The starting design is a nanobody of 121 residues that covers a mostly helical face of a RidA family protein from Flavobacterium sp., using all three of its binding loops (CDRs). The structures described here are computed, and the effect of each sequence change is likewise inferred from a structure prediction model's confidence in the interface; nothing is measured. Residues are numbered sequentially along each chain shown, not by an antibody scheme.

Target sequence: MSNRKFITTGVNIPKTSAPISQAVVAGNYCHISGQISVDSEGKFIDGTIEEQTELAFNNLLAVLKKTGFSINEIVFIDIAFTNLKDLEFVNPYFDSLFEVARKPARTIYQAAALPAGAKIKVMAIAIKDNI

Starting nanobody: EVQLVESGGGLVQAGGSLRLSCAASGRSISRYFMGWFRQAPGKERTFVARIIGTVGWTYYADSVKGRFTISRDNAKNTVYLQMNSLKPEDTAIYYCAAKSFFSRSRGYEYWGQGTQVTVSS

Predicted structure:
């Protein structure tokens, strides 16, 4: 009797050969693996910070949709950059993505490198409002 | 630049339903936050609903949750507002609006001309 659900594939969820689940649901908690700018086949799509941010967040939100959690149930977002100055371009998108009263907790940092040379990587934790 | 044209407004009895359409041209609606707003006589324009770009996540004002549904058809480049269980207080001009994902603007940038919805008791 497993209390956990492992999300590895699904519509619009990027394929990966990495040894991970795209998300794990444990009780009322959902952990979403870090997402970068990849297409549905897992191919890295290079581009500007705005282009990579849009695709990375689209991937995150597609995984979230498969889990049955809502965007308003996201409580924590981790954003890694390879250039911390890129935060100024991402903040307007981030601010608009969430309802004013339900913006998640967030951590921001500059990493030495990200997979595939990505400019941005995002992960999320969600908690179900209703059981 | 995207241009927006609303349709589907009209007169309906309380408890009834209407479906509004917002036809977009010039740019794909998948590239925007798309929203519906409304303005009652003598009142300020207020948020009703929005749908996010390519993933289709939806948001609603508390006053319409459970009664209104925003949706989209990317092939027709059209956003819809299905309005059920209508009340007299839903009477307003309904506006479709669009905001680019990375705009630094505080509000929506592109607006339709509006369509009147009148809910009779």
């Amino acid at each position: 009797m497993s209390n956990r659900k492992f999300i590895t594939t699904g519509v619009n969820i990027p394929k990966t050969s990495a040894p991970i689940s795209q998300a794990v649901v444990a009780g009322n908690y959902c952990h979403i693996s870090g997402q970068i700018s990849v297409d549905s086949e897992g191919k890295f799509i290079d581009g500007t910070i705005e282009e990579q941010t849009e695709l990375a967040f689209n991937n995150l939100l597609a995984v979230l949709k498969k889990t049955g959690f809502s965007i308003n149930e996201i409580v924590f977002i981790d954003i890694a950059f390879t250039n911390l100055k890129d935060l100024e371009f991402v903040n307007p998108y981030f601010d608009s993505l969430f309802e004013v009263a339900r913006k998640p907790a967030r951590t921001i940092y500059q990493a030495a490198a990200l997979p595939a040379g990505a400019k941005i990587k995002v992960m999320a934790i969600a908690i179900k409002d209703n059981i | 630049e995207v241009q927006l044209v609303e349709s589907g407004g009209g007169l309906v009895q309380a408890g009834g339903s209407l479906r509004l359409s917002c036809a977009a041209s010039g740019r794909s609606i998948s590239r925007y936050f798309m929203g519906w707003f409304r303005q009652a006589p003598g009142k300020e324009r207020t948020f009703v609903a929005r749908i996010i770009g390519t993933v289709g996540w939806t948001y609603y004002a508390d006053s319409v949750k459970g009664r209104f549904t925003i949706s989209r058809d990317n092939a027709k480049n059209t956003v819809y507002l299905q309005m059920n269980s209508l009340k007299p207080e839903d009477t307003a001009i309904y506006y479709c609006a669009a905001k680019s994902f990375f705009s630094r603007s505080r509000g929506y940038e592109y607006w339709g001309q509006g369509t009147q919805v009148t809910v009779s008791s």

In CDR1, the binder's Phe33 packs on target Tyr93 and Ser96. In CDR2, Arg50 hydrogen-bonds to the backbone of target Ser96 and Leu97, Ile52 packs on Leu97, Thr54 hydrogen-bonds to Asn58, and Val55 packs on Asn58 and Leu61 while its backbone bonds to Lys65. Trp57 and Tyr59 cover the neighbouring surface around target Ile71. In CDR3, Lys99 hydrogen-bonds to target Ser96, Phe101 and Phe102 lie against Glu54 and Tyr93, and Arg104 reaches the backbone of Glu88 and packs on Pro92. This design is the first parent.

The first candidate carries Phe33Leu + Trp57Glu + Tyr59Lys. In the parent, Phe33 packs on target Tyr93 and Ser96, Trp57 on Leu61, Leu64, Lys65, Ser70 and Ile71, and Tyr59 on Ile71 and Glu99, with a hydrogen bond to the backbone of Leu97. Binding is predicted to worsen greatly, and the parent stays. The model gives no reliable placement, so new contacts cannot be read; placing charge at 57, against a largely nonpolar patch, is a plausible contributor.

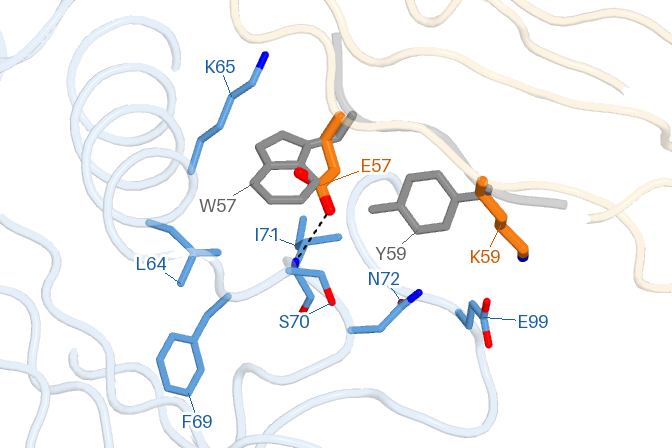
Close-up of Trp57Glu and Tyr59Lys, with the old side chains in gray, the new ones in orange and target residues, including Leu64, Lys65 and Ile71, in blue. Throughout, dashed lines are the polar contacts of just the one model drawn; the description keeps to bonds found in a majority of the models.

The next candidate is Phe33Asn + Phe102Tyr. Phe33 has the contacts just described; Phe102 packs on target Glu50, Thr53, Glu54 and Tyr93. Relative to the parent, the pair is predicted to make a much poorer binder of the target, and it is not kept. The placement is again uncertain. Polar Asn33 probably replaces the aromatic packing poorly, but the two mutations are not separated.

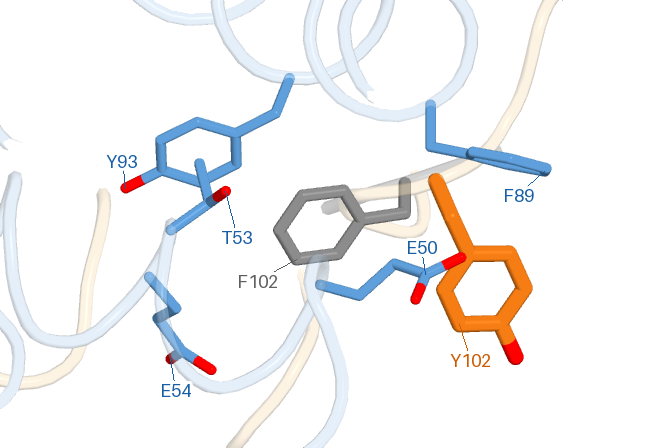
Close-up of Phe102Tyr near target Glu50, Thr53, Glu54 and Tyr93.

Phe33Asp + Thr54Asn + Phe102Tyr follows, touching the same two aromatic positions and also Thr54, which hydrogen-bonds to target Asn58. The predicted affinity call is strongly down, and the parent is unchanged. No dependable contacts emerge for the new residues. A charged Asp33 facing the ring of target Tyr93 is a likely liability, though its share of the loss is unknown.

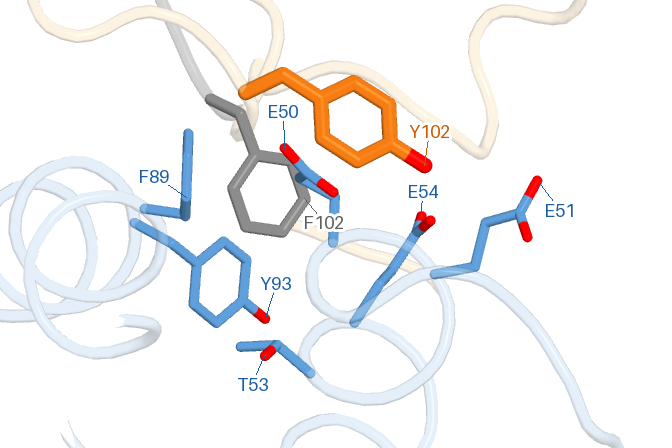
Close-up of Phe102Tyr, with target Glu50, Thr53, Glu54 and Tyr93 drawn.

In Val55Arg + Phe102Tyr, the first mutation replaces a small residue that packs on target Asn58 and Leu61 and bonds through its backbone to Lys65; the second again alters the ring over Glu50, Thr53, Glu54 and Tyr93. With both in place, the complex is predicted to be far less stable, so neither is carried forward. The pose is not trustworthy. Arg55 would bring positive charge close to target Lys65, a probable clash of like charges.

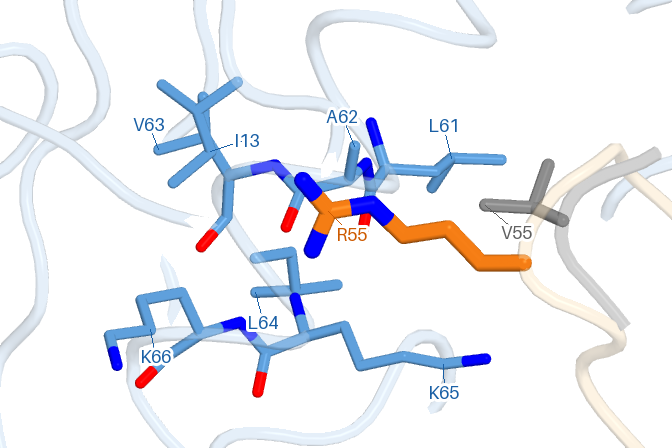
Close-up of Val55Arg laid onto the parent's pose, near target Leu61, Ala62 and Lys65.

The next candidate, Ile52Val + Phe101Leu, trims two nonpolar side chains: Ile52 packs on target Leu97, and Phe101 on Glu54 and Tyr93. Predicted affinity for the target rises relative to the parent, and both mutations are carried forward. Leu101 keeps its predecessor's contacts, while Val52 only grazes Leu97. Nearby, Thr54 adds a backbone hydrogen bond to and packing on target Asn58, and Val55 gains Asn12 but loses Leu61. These mixed changes do not clearly explain the gain.

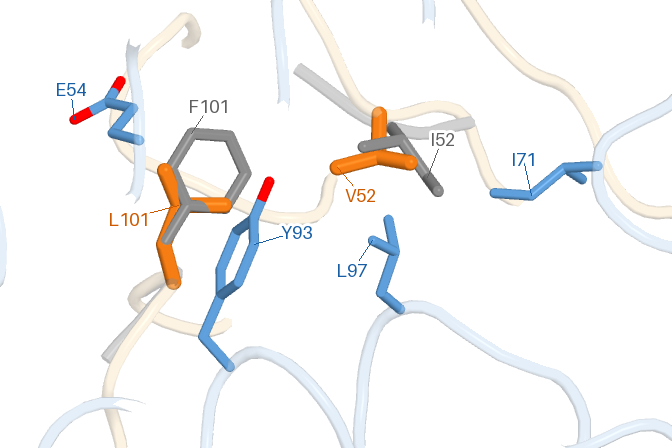
Close-up of Ile52Val and Phe101Leu, with target Glu54, Tyr93 and Leu97 drawn.

Trp57Ile + Arg106Lys + Glu109Asp is tried on this new parent. Trp57 spans target Leu61, Leu64, Lys65, Ser70 and Ile71; Arg106 and Glu109 have no steady contact with the target. With the three mutations in place, the target is predicted to be engaged better than by the parent, and all three are kept. Ile57 holds only Leu61 and Ile71, Val55 packs on Leu61 again, and Lys106 and Asp109 remain without steady contact. The listed contacts shrink overall, so they do not account for the improvement.

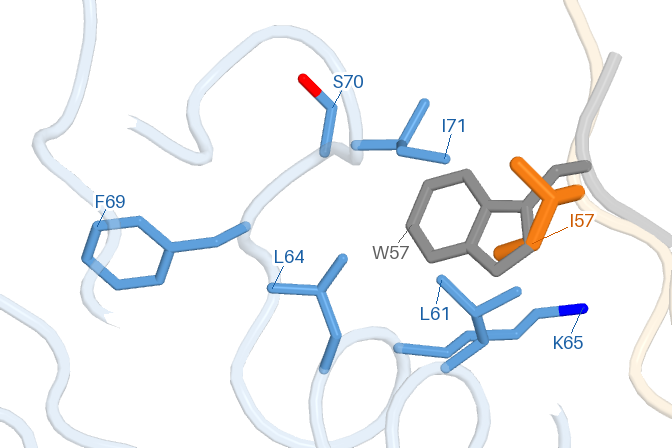
Close-up of Trp57Ile near target Leu61, Leu64, Lys65 and Ile71.

Thr54Gly + Ile57Phe + Arg104Lys comes next. Thr54 packs on target Asn58 and bonds to it through both backbone and side chain; Ile57 packs on Leu61 and Ile71; Arg104 hydrogen-bonds to the backbone of Glu88 and packs on Pro92. Binding is predicted to improve, and the triple mutant becomes the parent. Gly54 keeps the backbone bond, and Lys104 keeps only Pro92. Phe57 packs on Leu61, Leu64, Lys65, Ser70 and Ile71, Val52 now packs on Leu97, and Arg50 exchanges its bond to the backbone of Leu97 for one to that of Phe98. The broader aromatic surface at 57 may help, but the effects are not isolated.

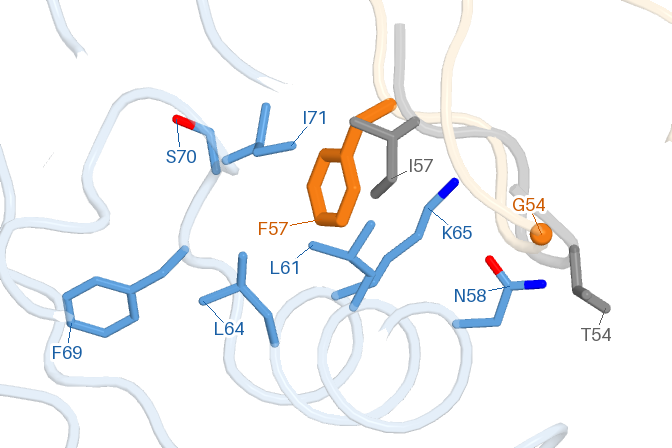
Close-up of Thr54Gly and Ile57Phe, with target Asn58, Leu61, Leu64, Lys65 and Ile71 drawn.

Arg31Trp + Phe57Arg + Tyr59Trp alters Arg31, which grazes target Glu54; Phe57, on the five-residue patch just named; and Tyr59, which packs on Ile71, Asn72, Phe98 and Glu99 and hydrogen-bonds to the backbone of Leu97. The result is predicted to be a much poorer binder than the parent, which remains in place. The new contacts are unresolved. Arg57 would set a positive charge beside target Lys65 and nonpolar neighbours, a likely mismatch.

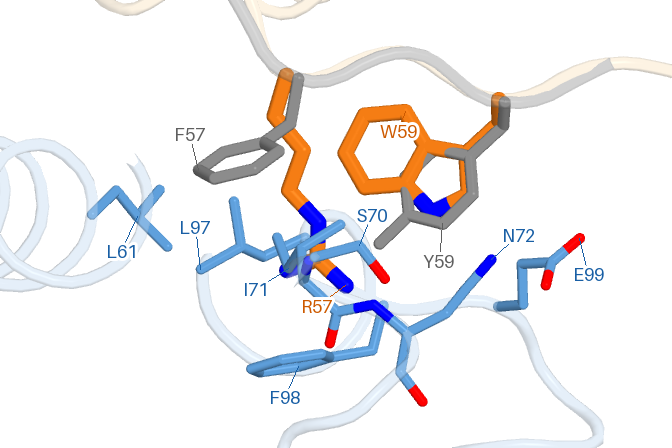
Close-up of Phe57Arg and Tyr59Trp laid onto the parent's pose, near target Leu61, Ile71, Leu97 and Phe98.

Phe33Tyr + Gly53Asp + Phe102Arg affects Phe33, now packed on target Tyr93, Ser96 and Leu97; Gly53, which skims Asn58 and Leu61; and Phe102, on Glu50, Thr53, Glu54 and Tyr93. The predicted affinity call drops sharply, and the parent stands. The model does not settle on a pose. Arg102 could attract the nearby glutamates, but any such benefit apparently fails to offset the combined changes, including the loss of an aromatic ring.

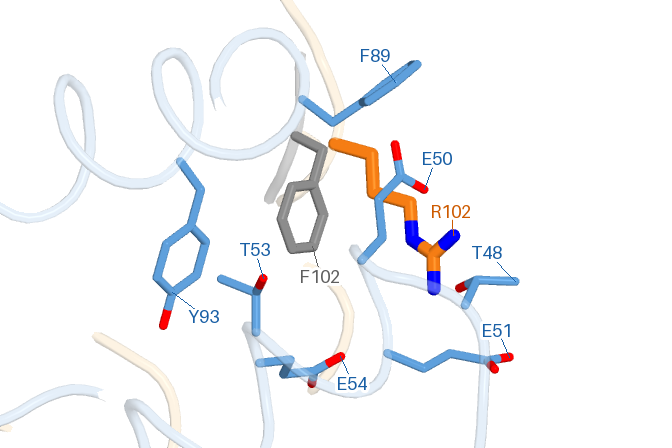
Close-up of Phe102Arg laid onto the parent's pose, near target Glu50, Glu54 and Tyr93.

Phe33Asn + Arg50Leu + Tyr59Met replaces the Phe33 packing, the hydrogen bonds from Arg50 to the backbone of target Ser96 and Phe98, and the Tyr59 contacts with Ile71, Asn72, Leu97, Phe98 and Glu99. The complex is expected to be far less stable, and the parent is retained. Asn33 hydrogen-bonds to Ser96, Leu50 has no steady contact, and Met59 keeps only Phe98 and Glu99. Lys99 also loses its bond to Ser96. Nonpolar Leu50 cannot replace the hydrogen bonds of Arg50, which probably contributes.

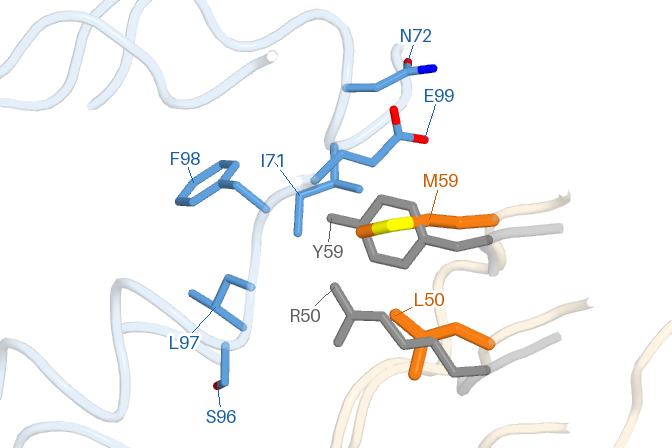
Close-up of Arg50Leu and Tyr59Met, with target Ile71, Ser96, Leu97 and Phe98 drawn.

Val55Leu + Tyr59Phe + Phe102Gln is the next candidate. Val55 packs on target Leu61, Ala62 and Lys65 and bonds to Lys65 through its backbone; Tyr59 and Phe102 have the contacts already given. Predicted affinity falls far below the parent's, and none of the three is adopted. No firm contacts are available. Phe59 lacks the hydroxyl of tyrosine and so cannot preserve the side-chain hydrogen bond to Leu97, one plausible part of the loss.

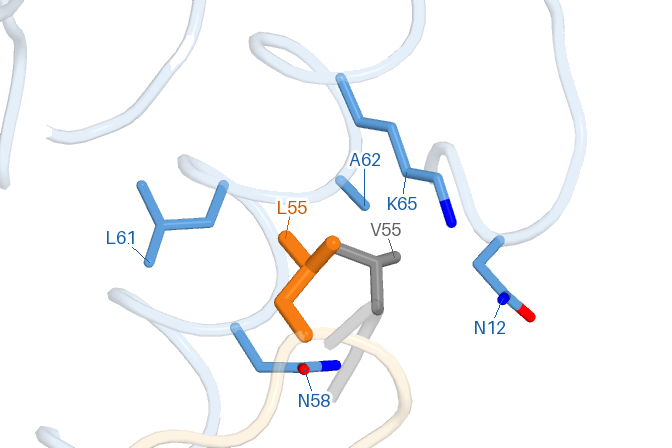
Close-up of Val55Leu near target Asn12, Asn58, Leu61, Ala62 and Lys65.

Arg50Lys + Val52Asp pairs a change at the residue bonded to the backbone of target Ser96 and Phe98 with one at the residue packed on Leu97. The target is predicted to be engaged much worse than by the parent, which is kept. Lys50 retains the bond to Ser96 but not that to Phe98, and Asp52 has no steady contact. Charged Asp52 is likely a poor substitute for valine beside nonpolar Leu97.

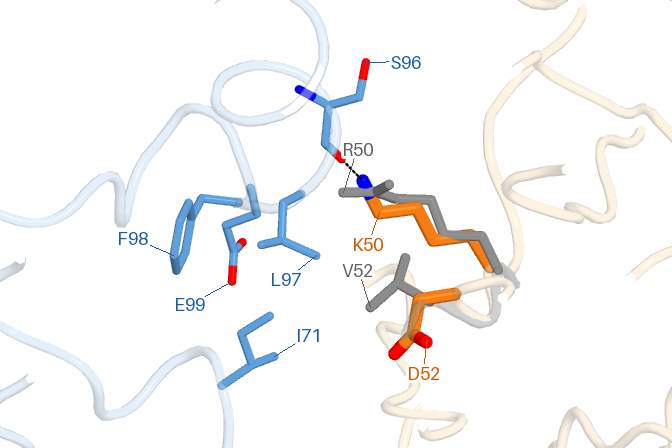
Close-up of Arg50Lys and Val52Asp, with target Ser96, Leu97 and Phe98 drawn.

Arg50Lys + Ser103Ile + Lys104Leu changes Arg50 again, together with Ser103, which brushes target Pro92, and Lys104, which packs on it. Binding is predicted to worsen greatly, and the parent carries on. The pose is too uncertain to show what the new residues touch. Leucine could in principle suit proline, so the contacts leave the cause open.

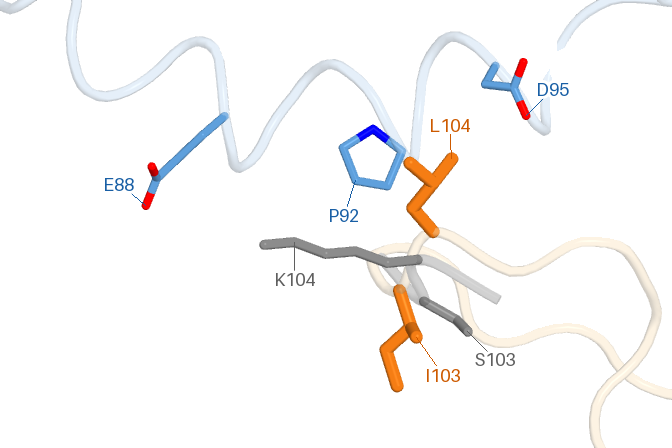
Close-up of Ser103Ile and Lys104Leu near target Glu88, Pro92 and Asp95.

Phe33Gln + Ser103Ile removes the ring packed on target Tyr93, Ser96 and Leu97 and enlarges the residue brushing Pro92. Relative to the parent, this is predicted to be a much poorer binder, and it is set aside. Gln33 merely skims Ser96, and Ile103 still only brushes Pro92. Leu101 gains a backbone-to-backbone hydrogen bond with Tyr93, but Arg50 loses its bond to Phe98. Polar Gln33 probably fails to replace the aromatic packing.

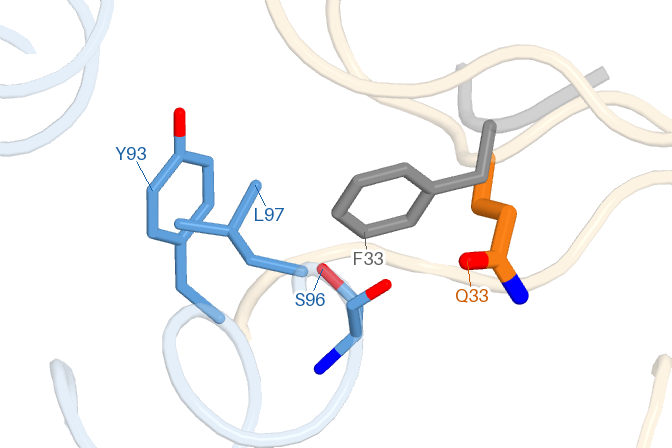
Close-up of Phe33Gln, with target Tyr93, Ser96 and Leu97 drawn.

Val55Glu + Lys99Ser alters the residue packed on target Leu61, Ala62 and Lys65, and the lysine that hydrogen-bonds to Ser96. The predicted affinity call is heavily down, and the parent remains. Glu55 keeps Ala62, Lys65 and the backbone bond but loses Leu61; Ser99 has no steady contact. The shorter Ser99 presumably cannot reach as lysine does, and a favourable charge pairing between Glu55 and Lys65 evidently does not compensate.

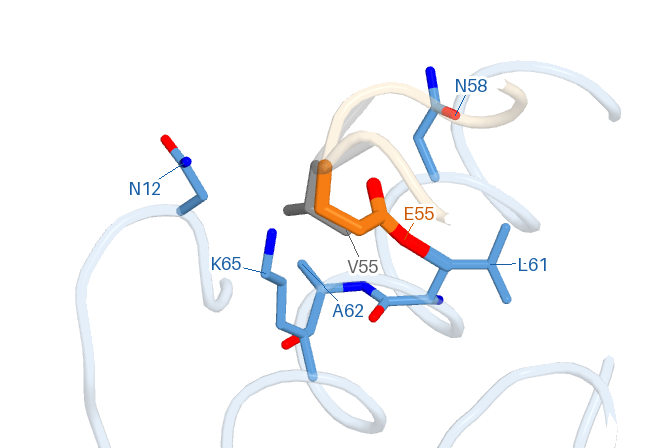
Close-up of Val55Glu near target Leu61, Ala62 and Lys65.

Tyr59His + Leu101Ala + Ser103Gln changes the ring over target Ile71, Asn72, Phe98 and Glu99, the leucine packed on Glu54 and Tyr93, and the serine near Pro92. With these mutations, the complex is predicted to be much less stable, and the parent is unaltered. New contacts cannot be assigned. Ala101 offers less surface to Tyr93 than leucine, a possible factor.

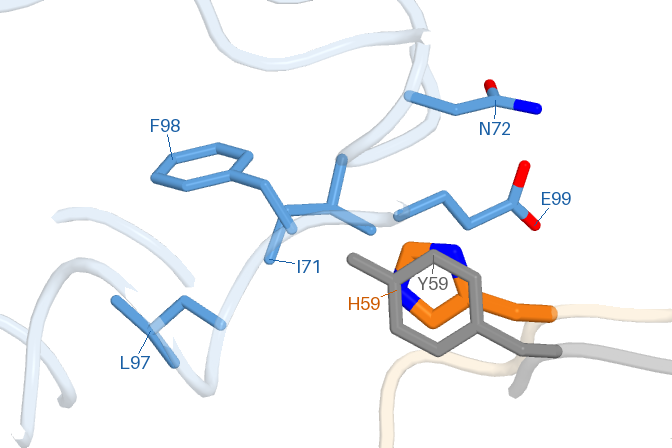
Close-up of Tyr59His, with target Ile71, Asn72, Leu97, Phe98 and Glu99 drawn.

Arg50Tyr + Val55Leu + Phe57Tyr modifies three CDR2 residues: the arginine bonded to the backbone of target Ser96 and Phe98, the valine on Leu61, Ala62 and Lys65, and the phenylalanine on Leu61, Leu64, Lys65, Ser70 and Ile71. Predicted affinity falls far below the parent's, so nothing is carried forward. Tyr50 bonds instead to the backbone of Leu97, Leu55 packs on Asn12 and Ala62, and Tyr57 gains a bond to the backbone of Ile71 but packs only on Leu61 and Ile71. The added hydroxyl at 57 may sit less comfortably in this nonpolar patch.

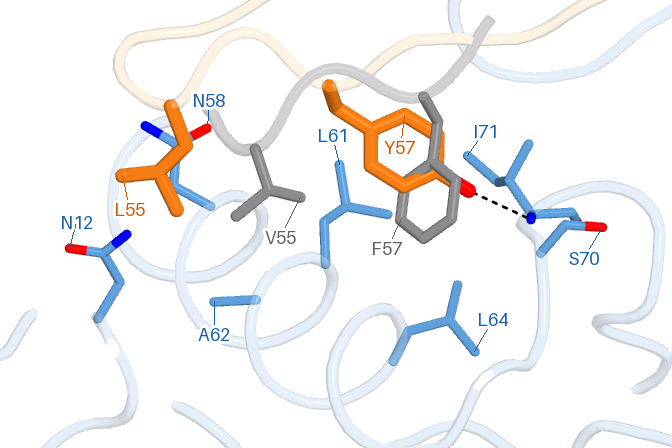
Close-up of Val55Leu and Phe57Tyr, with target Leu61, Ala62, Leu64 and Ile71 drawn.

Phe33Tyr + Arg50Gln + Phe57Ser acts on the CDR1 ring over target Tyr93, Ser96 and Leu97, the arginine bonded to Ser96 and Phe98, and the ring on the Leu61 to Ile71 patch. The target is predicted to be engaged much worse than by the parent, which is retained. The binder shifts: Tyr33 packs only on Ser96, while Gln50 and Ser57 have no steady contact. Small, polar Ser57 likely cannot fill the place of phenylalanine.

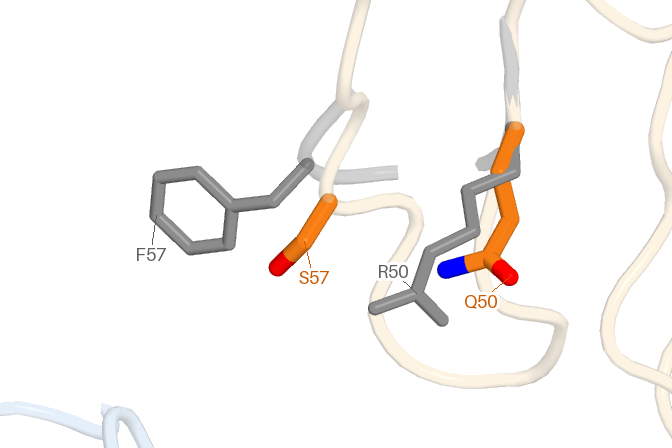
Close-up of Phe57Ser and Arg50Gln, with the old binder laid onto the new pose and no target residue close enough to be drawn.

The overall best is therefore the parent formed by Thr54Gly + Ile57Phe + Arg104Lys on top of the earlier gains. Against the starting design it carries Ile52Val, Thr54Gly, Trp57Phe, Phe101Leu, Arg104Lys, Arg106Lys and Glu109Asp, and it is predicted to bind far better.

Final nanobody: EVQLVESGGGLVQAGGSLRLSCAASGRSISRYFMGWFRQAPGKERTFVARIVGGVGFTYYADSVKGRFTISRDNAKNTVYLQMNSLKPEDTAIYYCAAKSLFSKSKGYDYWGQGTQVTVSS

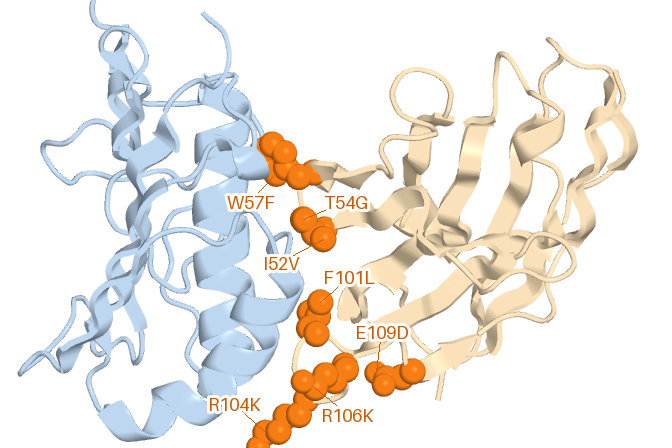
The whole final complex, with the target in pale blue, the binder in pale orange and the side chains that differ from the start as orange spheres.

What the predictions favor is a mostly nonpolar, aromatic binder surface anchored by a few hydrogen bonds. Every candidate combines mutations, so these lessons concern patterns, not proven single effects. At 33, phenylalanine over target Tyr93, Ser96 and Leu97 is the safe choice: leucine, tyrosine and polar or acidic replacements all appear only in much poorer candidates. At 57, a nonpolar side chain suits the patch from Leu61 to Ile71; tryptophan, isoleucine and phenylalanine all occur in parents, whereas charged residues, serine and tyrosine do not. Tyr59 combines ring packing with a hydrogen bond to the backbone of Leu97, and no replacement tried preserves the predicted binding.

Arg50 is best left bonded to the backbone of Ser96 and Phe98, since even lysine appears only in losing combinations. Val55 is favored over leucine or either charge, and Phe102 over tyrosine, arginine or glutamine, although the harm from Phe102Tyr is never separated from its partners. Small nonpolar residues serve at 52 and 101, where valine and leucine are accepted, while aspartate at 52 and alanine at 101 accompany large losses. Gly54 needs only its backbone to bond with Asn58. Lys99, bonded to Ser96, and Lys104, packed on Pro92, are also worth keeping. Above all, the predictions advise against putting charge into the nonpolar patch or stripping aromatic rings from 33, 59 and 102.